# A minibinder for UPF0102 protein SAMN04487908_11372

The target is UPF0102 protein SAMN04487908_11372.

Target sequence: MGSHNELGKIGEEIAAQYLLKKGYKILRRNFFFDKAEIDIIAQKEEDTVVIVEVKTRNSDFFGDPQSFVTPGKIKNLVKAANEYIVSNDLDVEVRFDVIAILKNQKTESLQHFENAFYHF

Starting binder sequence: MRFFFRRPGESPKEVVEIQKRLLESGDSSPEERARILRILIFYAILRDDPDVEFYREYYRRLRQ

Here is the predicted structure of the unmutated complex.
């Protein structure tokens, strides 16, 4: 119940710190539009904005990478990304990444899948 | 280089047509073609364009 919401918040923070260490700046967190929430909007290169979906689990069953974000979720994220870009008058490419985090008492690990939804 | 937001007055349809012409011209490097396809996939998803699967398949082949 509350532990799953707390796990998600922990995972988002881990992902945000990872991105900062990799040279990204965080433009926005928890951006809501219509039916979608974008977990993290980040930028490293001036010509690209990165939409990051964070998946956090306490077990190592993430499944196939292509199941990280459903087609319906992808469409909602694209709509939200378009709104963010247009409303801020940004002239950028949009990249969609997934950060998958395993966090339990024994393990903390992170995988960063760049351009995740174009490959699926 | 042009993205779909570099000319704020351009519609998504206009951006898509420009990118399609660039892709068809044959002058694009593999990296440029990859970028063009990413733009086309983005708009195809946004507009519910059934060509999205064609663009995804093309993109996957370029990135192998």
């Amino acid at each position: 119940m509350g532990s799953h919401n707390e796990l998600g918040k922990i995972g988002e923070e881990i992902a945000a710190q990872y991105l900062l260490k990799k040279g990204y700046k965080i433009l926005r967190r928890n951006f809501f539009f219509d039916k979608a929430e974008i977990d993290i909007i980040a930028q490293k290169e001036e010509d690209t904005v990165v939409i990051v979906e964070v998946k956090t689990r306490n077990s190592d069953f993430f499944g196939d990478p292509q199941s990280f974000v459903t087609p319906g979720k992808i469409k909602n994220l694209v709509k939200a990304a378009n709104e963010y870009i247009v409303s801020n008058d940004l002239d950028v490419e949009v990249r969609f990444d997934v950060i998958a985090i395993l966090k339990n008492q024994k393990t903390e690990s992170l995988q960063h899948f760049e351009n995740a939804f174009y490959h699926f | 280089m042009r993205f779909f937001f570099r000319r704020p007055g351009e519609s998504p349809k206009e951006v898509v047509e420009i990118q399609k012409r660039l892709l068809e011209s044959g002058d694009s490097s593999p990296e440029e073609r990859a970028r063009i396809l990413r733009i086309l996939i983005f708009y195809a998803i946004l507009r519910d364009d059934p060509d999205v699967e064609f663009y995804r398949e093309y993109y996957r082949r370029l990135r192998q």

All structures and effects on binding described here are computed predictions, not laboratory measurements.

## 1. I41F+L46S+Y59Q

The I41F+L46S+Y59Q mutant, modelled with the target, appears to be a far weaker binder than the starting design. Originally, binder Ile41 (helix 2) and Tyr59 (helix 3) rest against target Tyr118, while binder Leu46 (helix 2) covers target Val78, Lys79 and Asn82. The mutant has no reliable placement. Loss of nonpolar surface is a plausible cause, though no single mutation can be blamed. The starting sequence remains the working design.

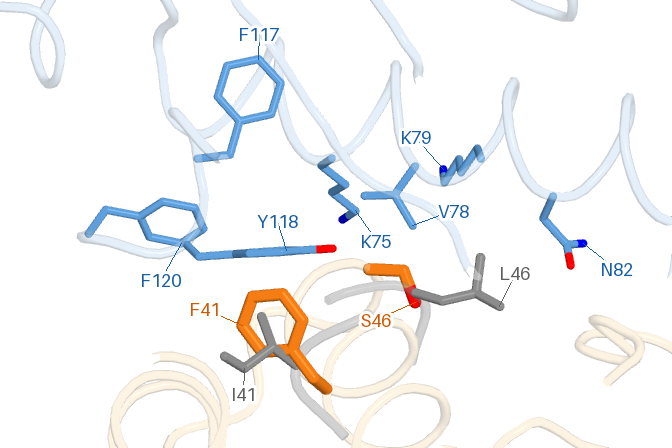
L46S and I41F near target Val78, Lys79, Asn82 and Tyr118, with old side chains gray, new ones orange and target residues blue. The close-ups each come from a single predicted structure, whose polar contacts are dashed; a bond that most other predictions lack is treated as absent in the text.

## 2. F4P+R47L+R63L

F4P+R47L+R63L is predicted to strengthen binding, and all three mutations enter the working design. Phe4, in the binder's N-terminal loop, only grazes target Val92 and Val94, and proline there makes no lasting contact. Binder positions 47 (helix 2) and 63 (helix 3) make none as arginine or leucine. Elsewhere, binder Arg56 gains target Phe120, while binder Phe5 leaves target Ile85. Proline may usefully stiffen the loop, but its share is not isolated.

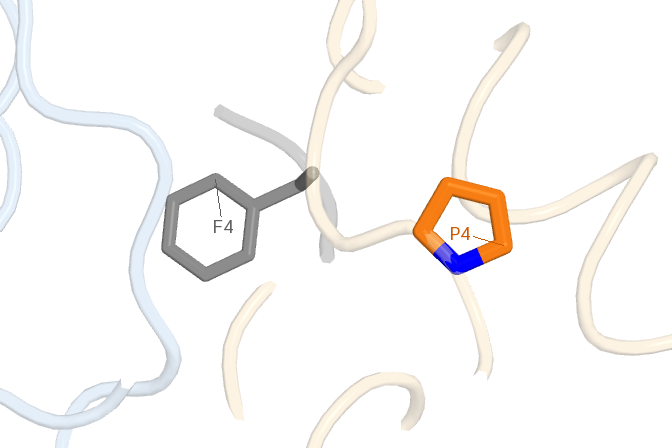
F4P, with the old binder overlaid on the new pose and no target residue close enough to draw.

## 3. R2H+R38K+R56F

Adding R2H+R38K+R56F is expected to weaken binding, so the set is dropped. In the binder's loop, His2 reaches target Asp47, where Arg2 had no stable partner. Binder position 38 (helix 2) trades a salt bridge with target Glu93 for packing against Tyr118. Binder Arg56 (helix 3) lay against target His119 and Phe120 and hydrogen-bonded to the His119 backbone, whereas phenylalanine only brushes Phe117 and Phe120. These losses may outweigh the gains, which include a backbone hydrogen bond between binder Phe5 and target Val92.

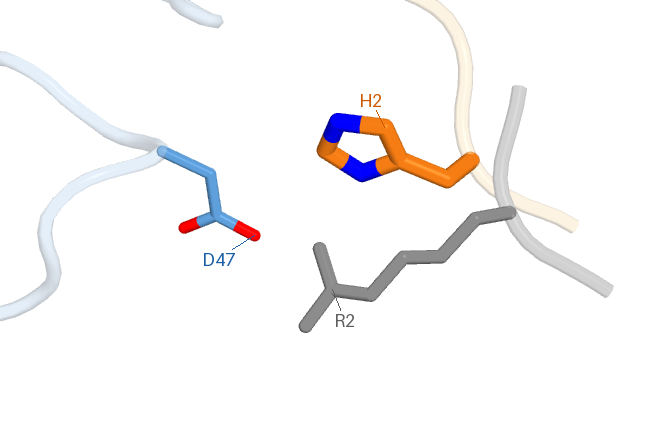
R2H beside target Asp47.

## 4. R35N

Modelled in the complex, the R35N mutant seems a weaker binder, and the working design keeps Arg35. This helix 2 residue forms salt bridges with target Asp47 and Glu93. Asparagine, shorter and neutral, scarcely reaches Glu93, so lost charge pairing is the likely explanation.

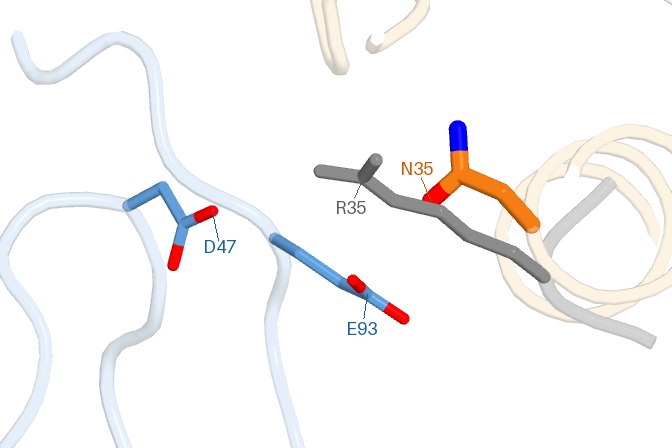
R35N with target Asp47 and Glu93.

## 5. R6K+F42H+I45A

R6K+F42H+I45A makes predicted binding much weaker and is discarded. On the binder's helix 2, Phe42 sits among target Val78, Ala81, Asn82, Val94 and Phe96, and Ile45 meets target Lys75, Val78 and Phe120. Binder loop residue Arg6 makes a backbone hydrogen bond with target Asp91. The mutant cannot be placed with confidence. Polar histidine and small alanine probably cover this largely hydrophobic patch poorly, although the three effects cannot be separated.

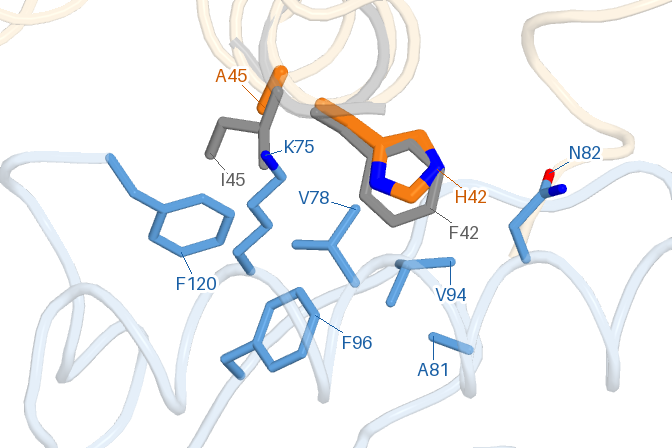
F42H and I45A overlaid on the earlier pose, near target Val78, Asn82, Val94, Phe96 and Phe120.

## 6. M1P

Adding M1P to the binder is expected to tighten binding, and it is carried forward. Neither methionine nor proline at the binder's N-terminus holds on to the target, so the contacts do not explain the gain.

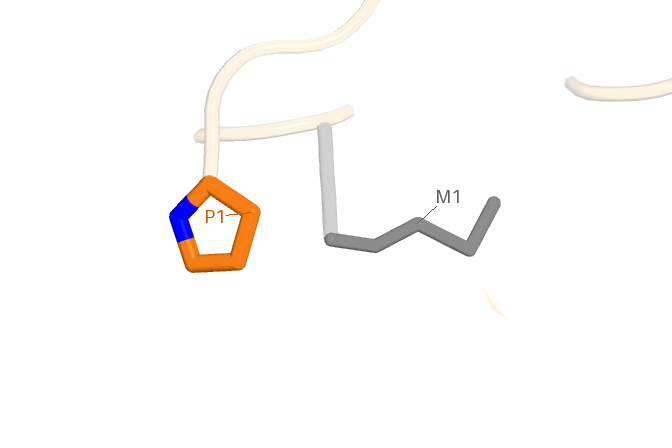
M1P, with the old binder overlaid on the new pose and no target residue in drawing range.

## 7. R6F+Q19F+R56Y

The modelled R6F+Q19F+R56Y mutant is seemingly a stronger binder and becomes the working design. Binder Arg6 had hydrogen bonds to target Asn82 and Asp91, while Phe6 bonds to Asn82 through the backbone. Binder position 56 exchanges packing and a hydrogen bond at target Phe120 for packing against Tyr118, a reasonable partner for another aromatic ring. Binder position 19 (helix 1) stays out of contact.

The pose also shifts. Binder Arg2, Phe5 and Arg7 gain target Asp91, Asn82 and Val86, respectively, while Phe5 leaves target Val92 and Glu93. The benefit may come from this reseating as a whole.

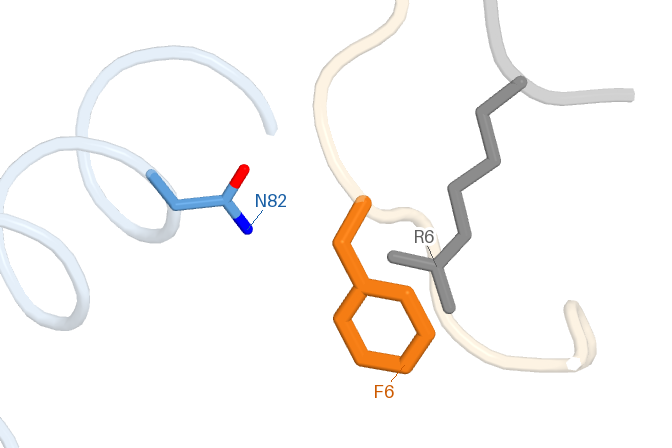
R6F beside target Asn82, with the old binder overlaid on the new pose.

## 8. P8K

P8K is predicted to weaken binding greatly and is not kept. Neither residue at this binder loop position steadily touches the target, yet the pose moves and binder Phe5 loses target Asn82, Ile85 and Val94. Proline's restricted backbone may be what holds Phe5 in place.

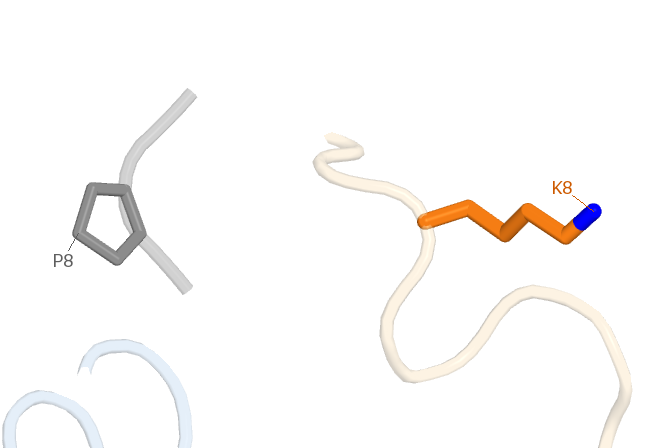
P8K, with the old binder overlaid on the new pose and no target residue near enough to show.

## 9. R33K

Adding R33K should leave predicted binding about the same, and the working design is unchanged. This position on the binder's helix 2 keeps its positive charge and has no lasting target contact in either form.

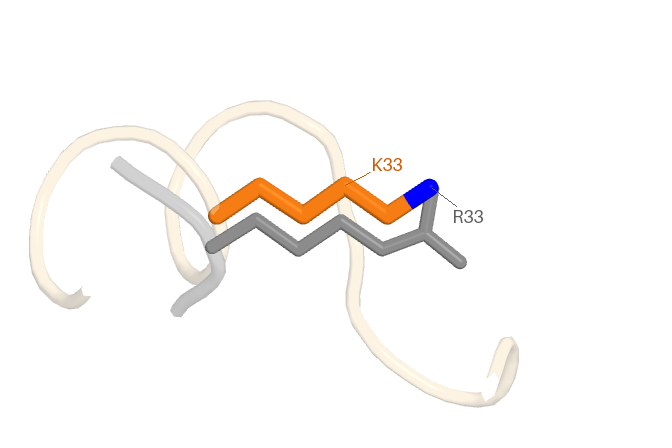
R33K, with no target residue close enough to draw.

## 10. P8K+L22Y+L62V

In the modelled complex, P8K+L22Y+L62V appears to bind far more weakly, and it is set aside. Binder positions 22 (helix 1) and 62 (helix 3) remain off the interface, and Lys8 merely grazes target Asp91. As the pose shifts, binder Arg2 loses target Asp91, and binder Phe5 loses target Asn82 and Ile85. The resemblance to P8K alone suggests that removing the proline is enough to explain this.

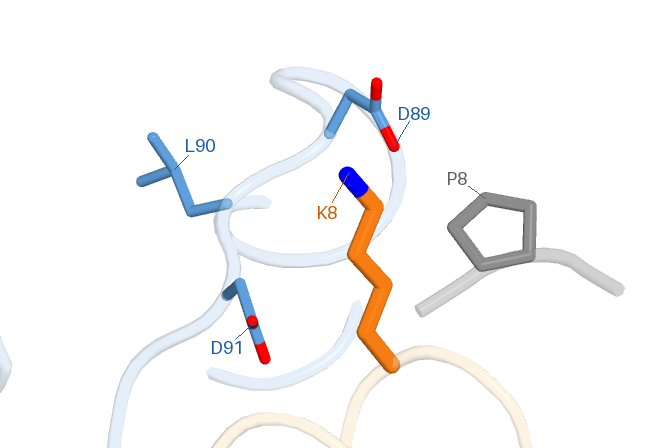
P8K near target Asp89, Leu90 and Asp91, with the old binder overlaid on the new pose.

## 11. P8K+E10M+A34L

P8K+E10M+A34L makes computed binding weaker and is not adopted. Binder positions 8 and 10 (loop) and 34 (helix 2) have no stable target contact before or after, but the binder takes a different pose. Direct contacts offer no explanation, though loss of Pro8 is again a suspect.

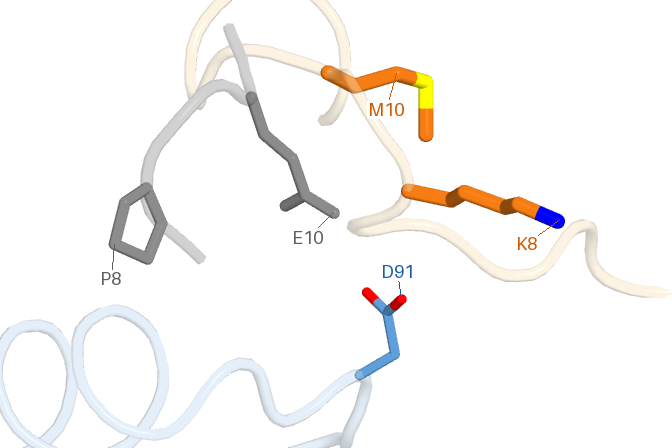
P8K and E10M with target Asp91, the old binder overlaid on the new pose.

## 12. R2L

Adding R2L is expected to make binding much weaker, so the binder keeps Arg2. Arginine lies against target Asp91, whereas leucine turns to target Val92 and Glu93. Binder Arg7, Ile41 and Ile45 also lose target Val86, Phe120 and Tyr118, respectively. A long cationic side chain may suit this acidic neighbourhood even without a salt bridge.

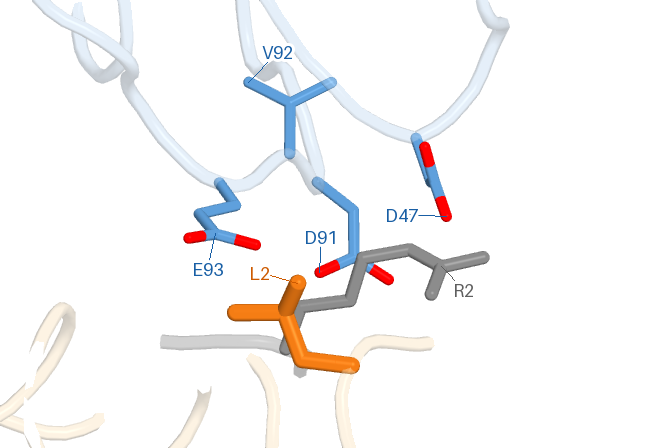
R2L among target Asp47, Asp91, Val92 and Glu93.

## 13. F5N+F42Y+V52N

The F5N+F42Y+V52N mutant, as modelled, is a far weaker binder and is dropped. Binder Phe5 covers target Asn82, Ile85 and Val94, but asparagine only skims Asp91. Binder Tyr42 keeps target Val78 and Asn82 while exchanging Phe120 for Val94 and Phe96. Binder position 52 (helix 3) loses its light touch on target Tyr118, and the pose shifts. Removing the Phe5 ring is a plausible cause, though it is not tested alone.

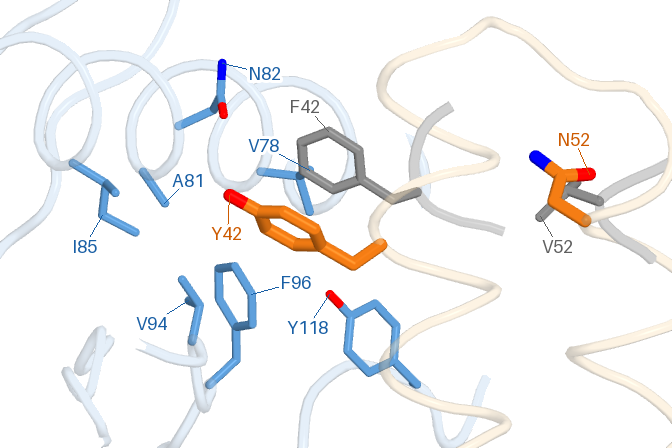
F42Y and V52N with target Val78, Asn82, Val94, Phe96 and Tyr118.

## 14. F5S+R38E+F42D

F5S+R38E+F42D sharply weakens predicted binding and is discarded. Binder Phe5 and Phe42 had covered a surface that includes target Val78, Ile85 and Val94, while binder Arg38 lightly touched target Glu93, His119 and Phe120. No dependable pose remains. Stripping both rings, placing a carboxylate against nonpolar surface and bringing another near Glu93 could all contribute.

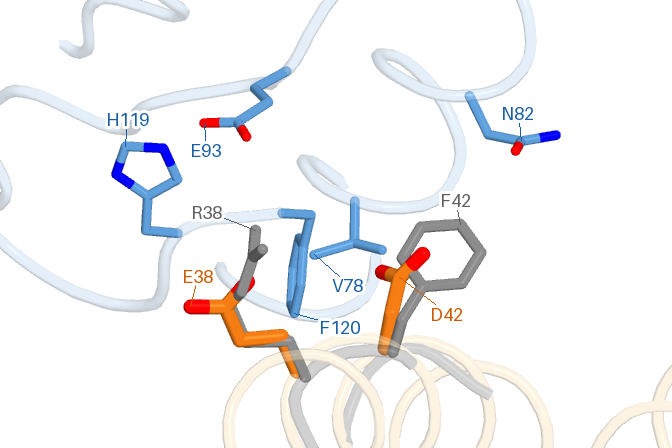
F42D and R38E overlaid on the earlier pose, with target Val78, Asn82, Glu93, His119 and Phe120.

## 15. R7Q+I41K+D48A

Adding R7Q+I41K+D48A is expected to weaken binding severely, and the working design stands. Binder loop residue Arg7 had rested on target Val86, and binder Ile41 on target Tyr118 and Phe120. Asp48, in the loop after the binder's helix 2, had formed a salt bridge with target Lys75. The mutant finds no convincing placement, perhaps because it both removes that ion pair and puts a charge into a nonpolar contact.

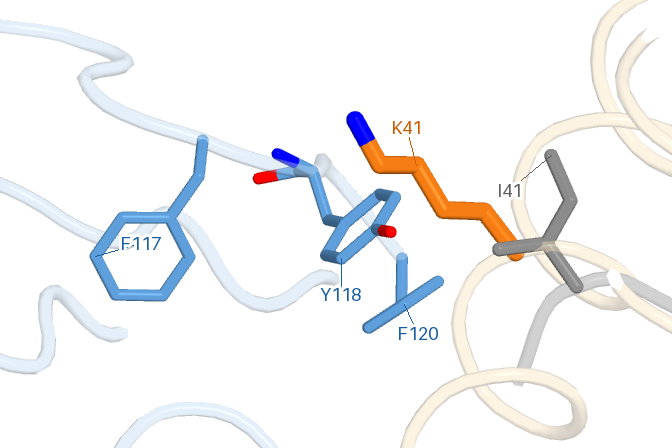
I41K overlaid on the earlier pose, beside target Phe117, Tyr118 and Phe120.

## 16. R38K

Modelled with the target, the R38K mutant seems a much weaker binder and is not retained. Binder Arg38 makes only glancing contacts, whereas lysine forms a salt bridge with target Glu93 and leans on Phe120. These local gains do not explain the result. The cost may lie elsewhere, since binder Arg7 loses target Val86 and binder Leu46 loses target Lys79.

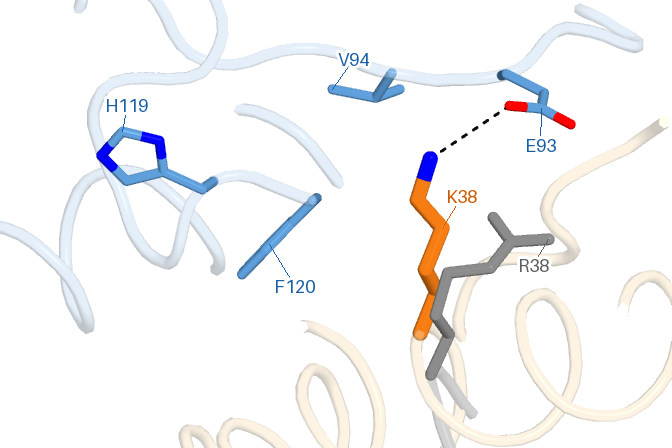
R38K with target Glu93, Val94, His119 and Phe120.

## 17. R2P+F6I+D48E

R2P+F6I+D48E is predicted to make binding far weaker and is left out. Binder Ile6 preserves the backbone hydrogen bond to target Asn82, and binder Glu48 preserves the salt bridge to target Lys75. Binder Pro2, however, loses target Asp91, and in the shifted pose binder Ile41 and Ile45 leave target Phe120 and Tyr118. The parallel with R2L points to position 2 without proving it responsible.

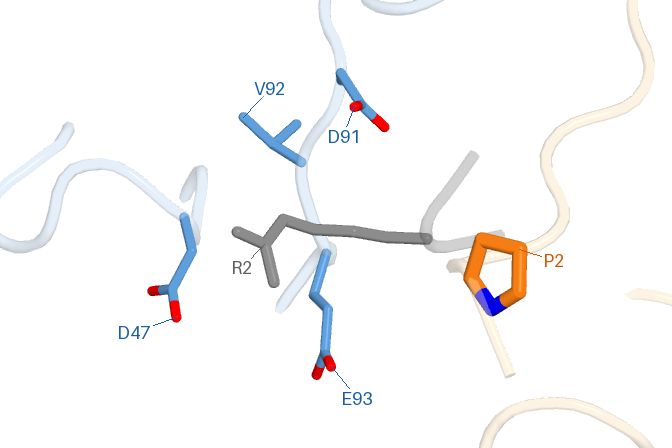
R2P with target Asp47, Asp91, Val92 and Glu93.

## 18. R2Y

Adding R2Y should make predicted binding much weaker, so Arg2 stays. Tyrosine gives up target Asp91 and finds no steady replacement. The pose shifts, breaking the hydrogen bond between binder Phe6 and target Asn82 and parting binder Arg7 and Ile41 from target Val86 and Phe120. Arg2 thus seems to help position the whole binder.

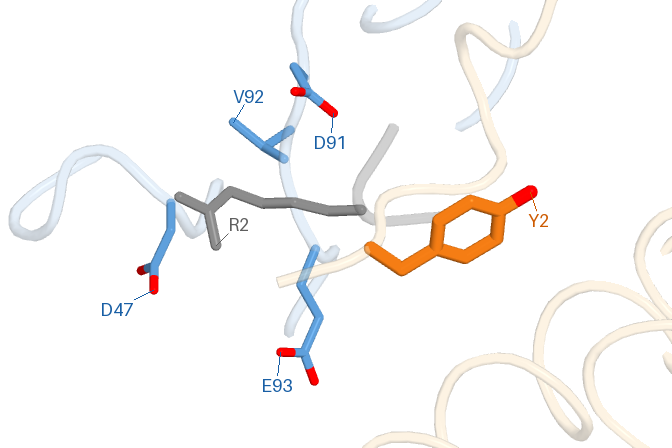
R2Y with target Asp47, Asp91, Val92 and Glu93.

## The final design

The best design carries M1P+F4P+R6F+Q19F+R47L+R56Y+R63L, from mutants 2, 6 and 7. It is predicted to bind far better than the starting design, with a confidently modelled interface.

Final sequence: PRFPFFRPGESPKEVVEIFKRLLESGDSSPEERARILRILIFYAILLDDPDVEFYYEYYRRLLQ

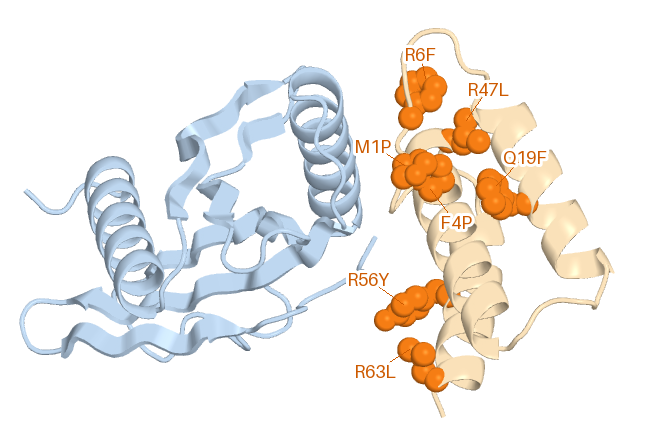
The final complex, with the target pale blue, the binder pale orange and side chains that differ from the start as orange spheres.

## What the target asks of a binder

The predictions favor a hydrophobic face on the binder's helix 2, where Ile41, Phe42, Ile45 and Leu46 together cover the target helix from Lys75 to Asn82 and its terminal Tyr118 and Phe120. Binder Tyr56 and Phe3 add aromatic packing against those two rings, and acidic binder Asp48 pairs with target Lys75.

In the binder's N-terminal loop, they favor a phenyl ring at position 5 against target Asn82, Ile85 and Val94, a backbone hydrogen bond from position 6 to target Asn82, and Arg7 against target Val86. Single mutations give the clearest support for binder Arg2 beside target Asp91, and for binder Pro1, Pro8 and Arg38, which matter despite little or no direct contact.

The predictions disfavor sets of mutations that put small, polar or charged residues at the hydrophobic positions. They also caution against gaining a salt bridge to target Glu93 at the expense of the binder's seating. Binder Arg35 appears useful there in an earlier pose, but several mutants that restore its bridge while shifting the binder are predicted to bind far more weakly.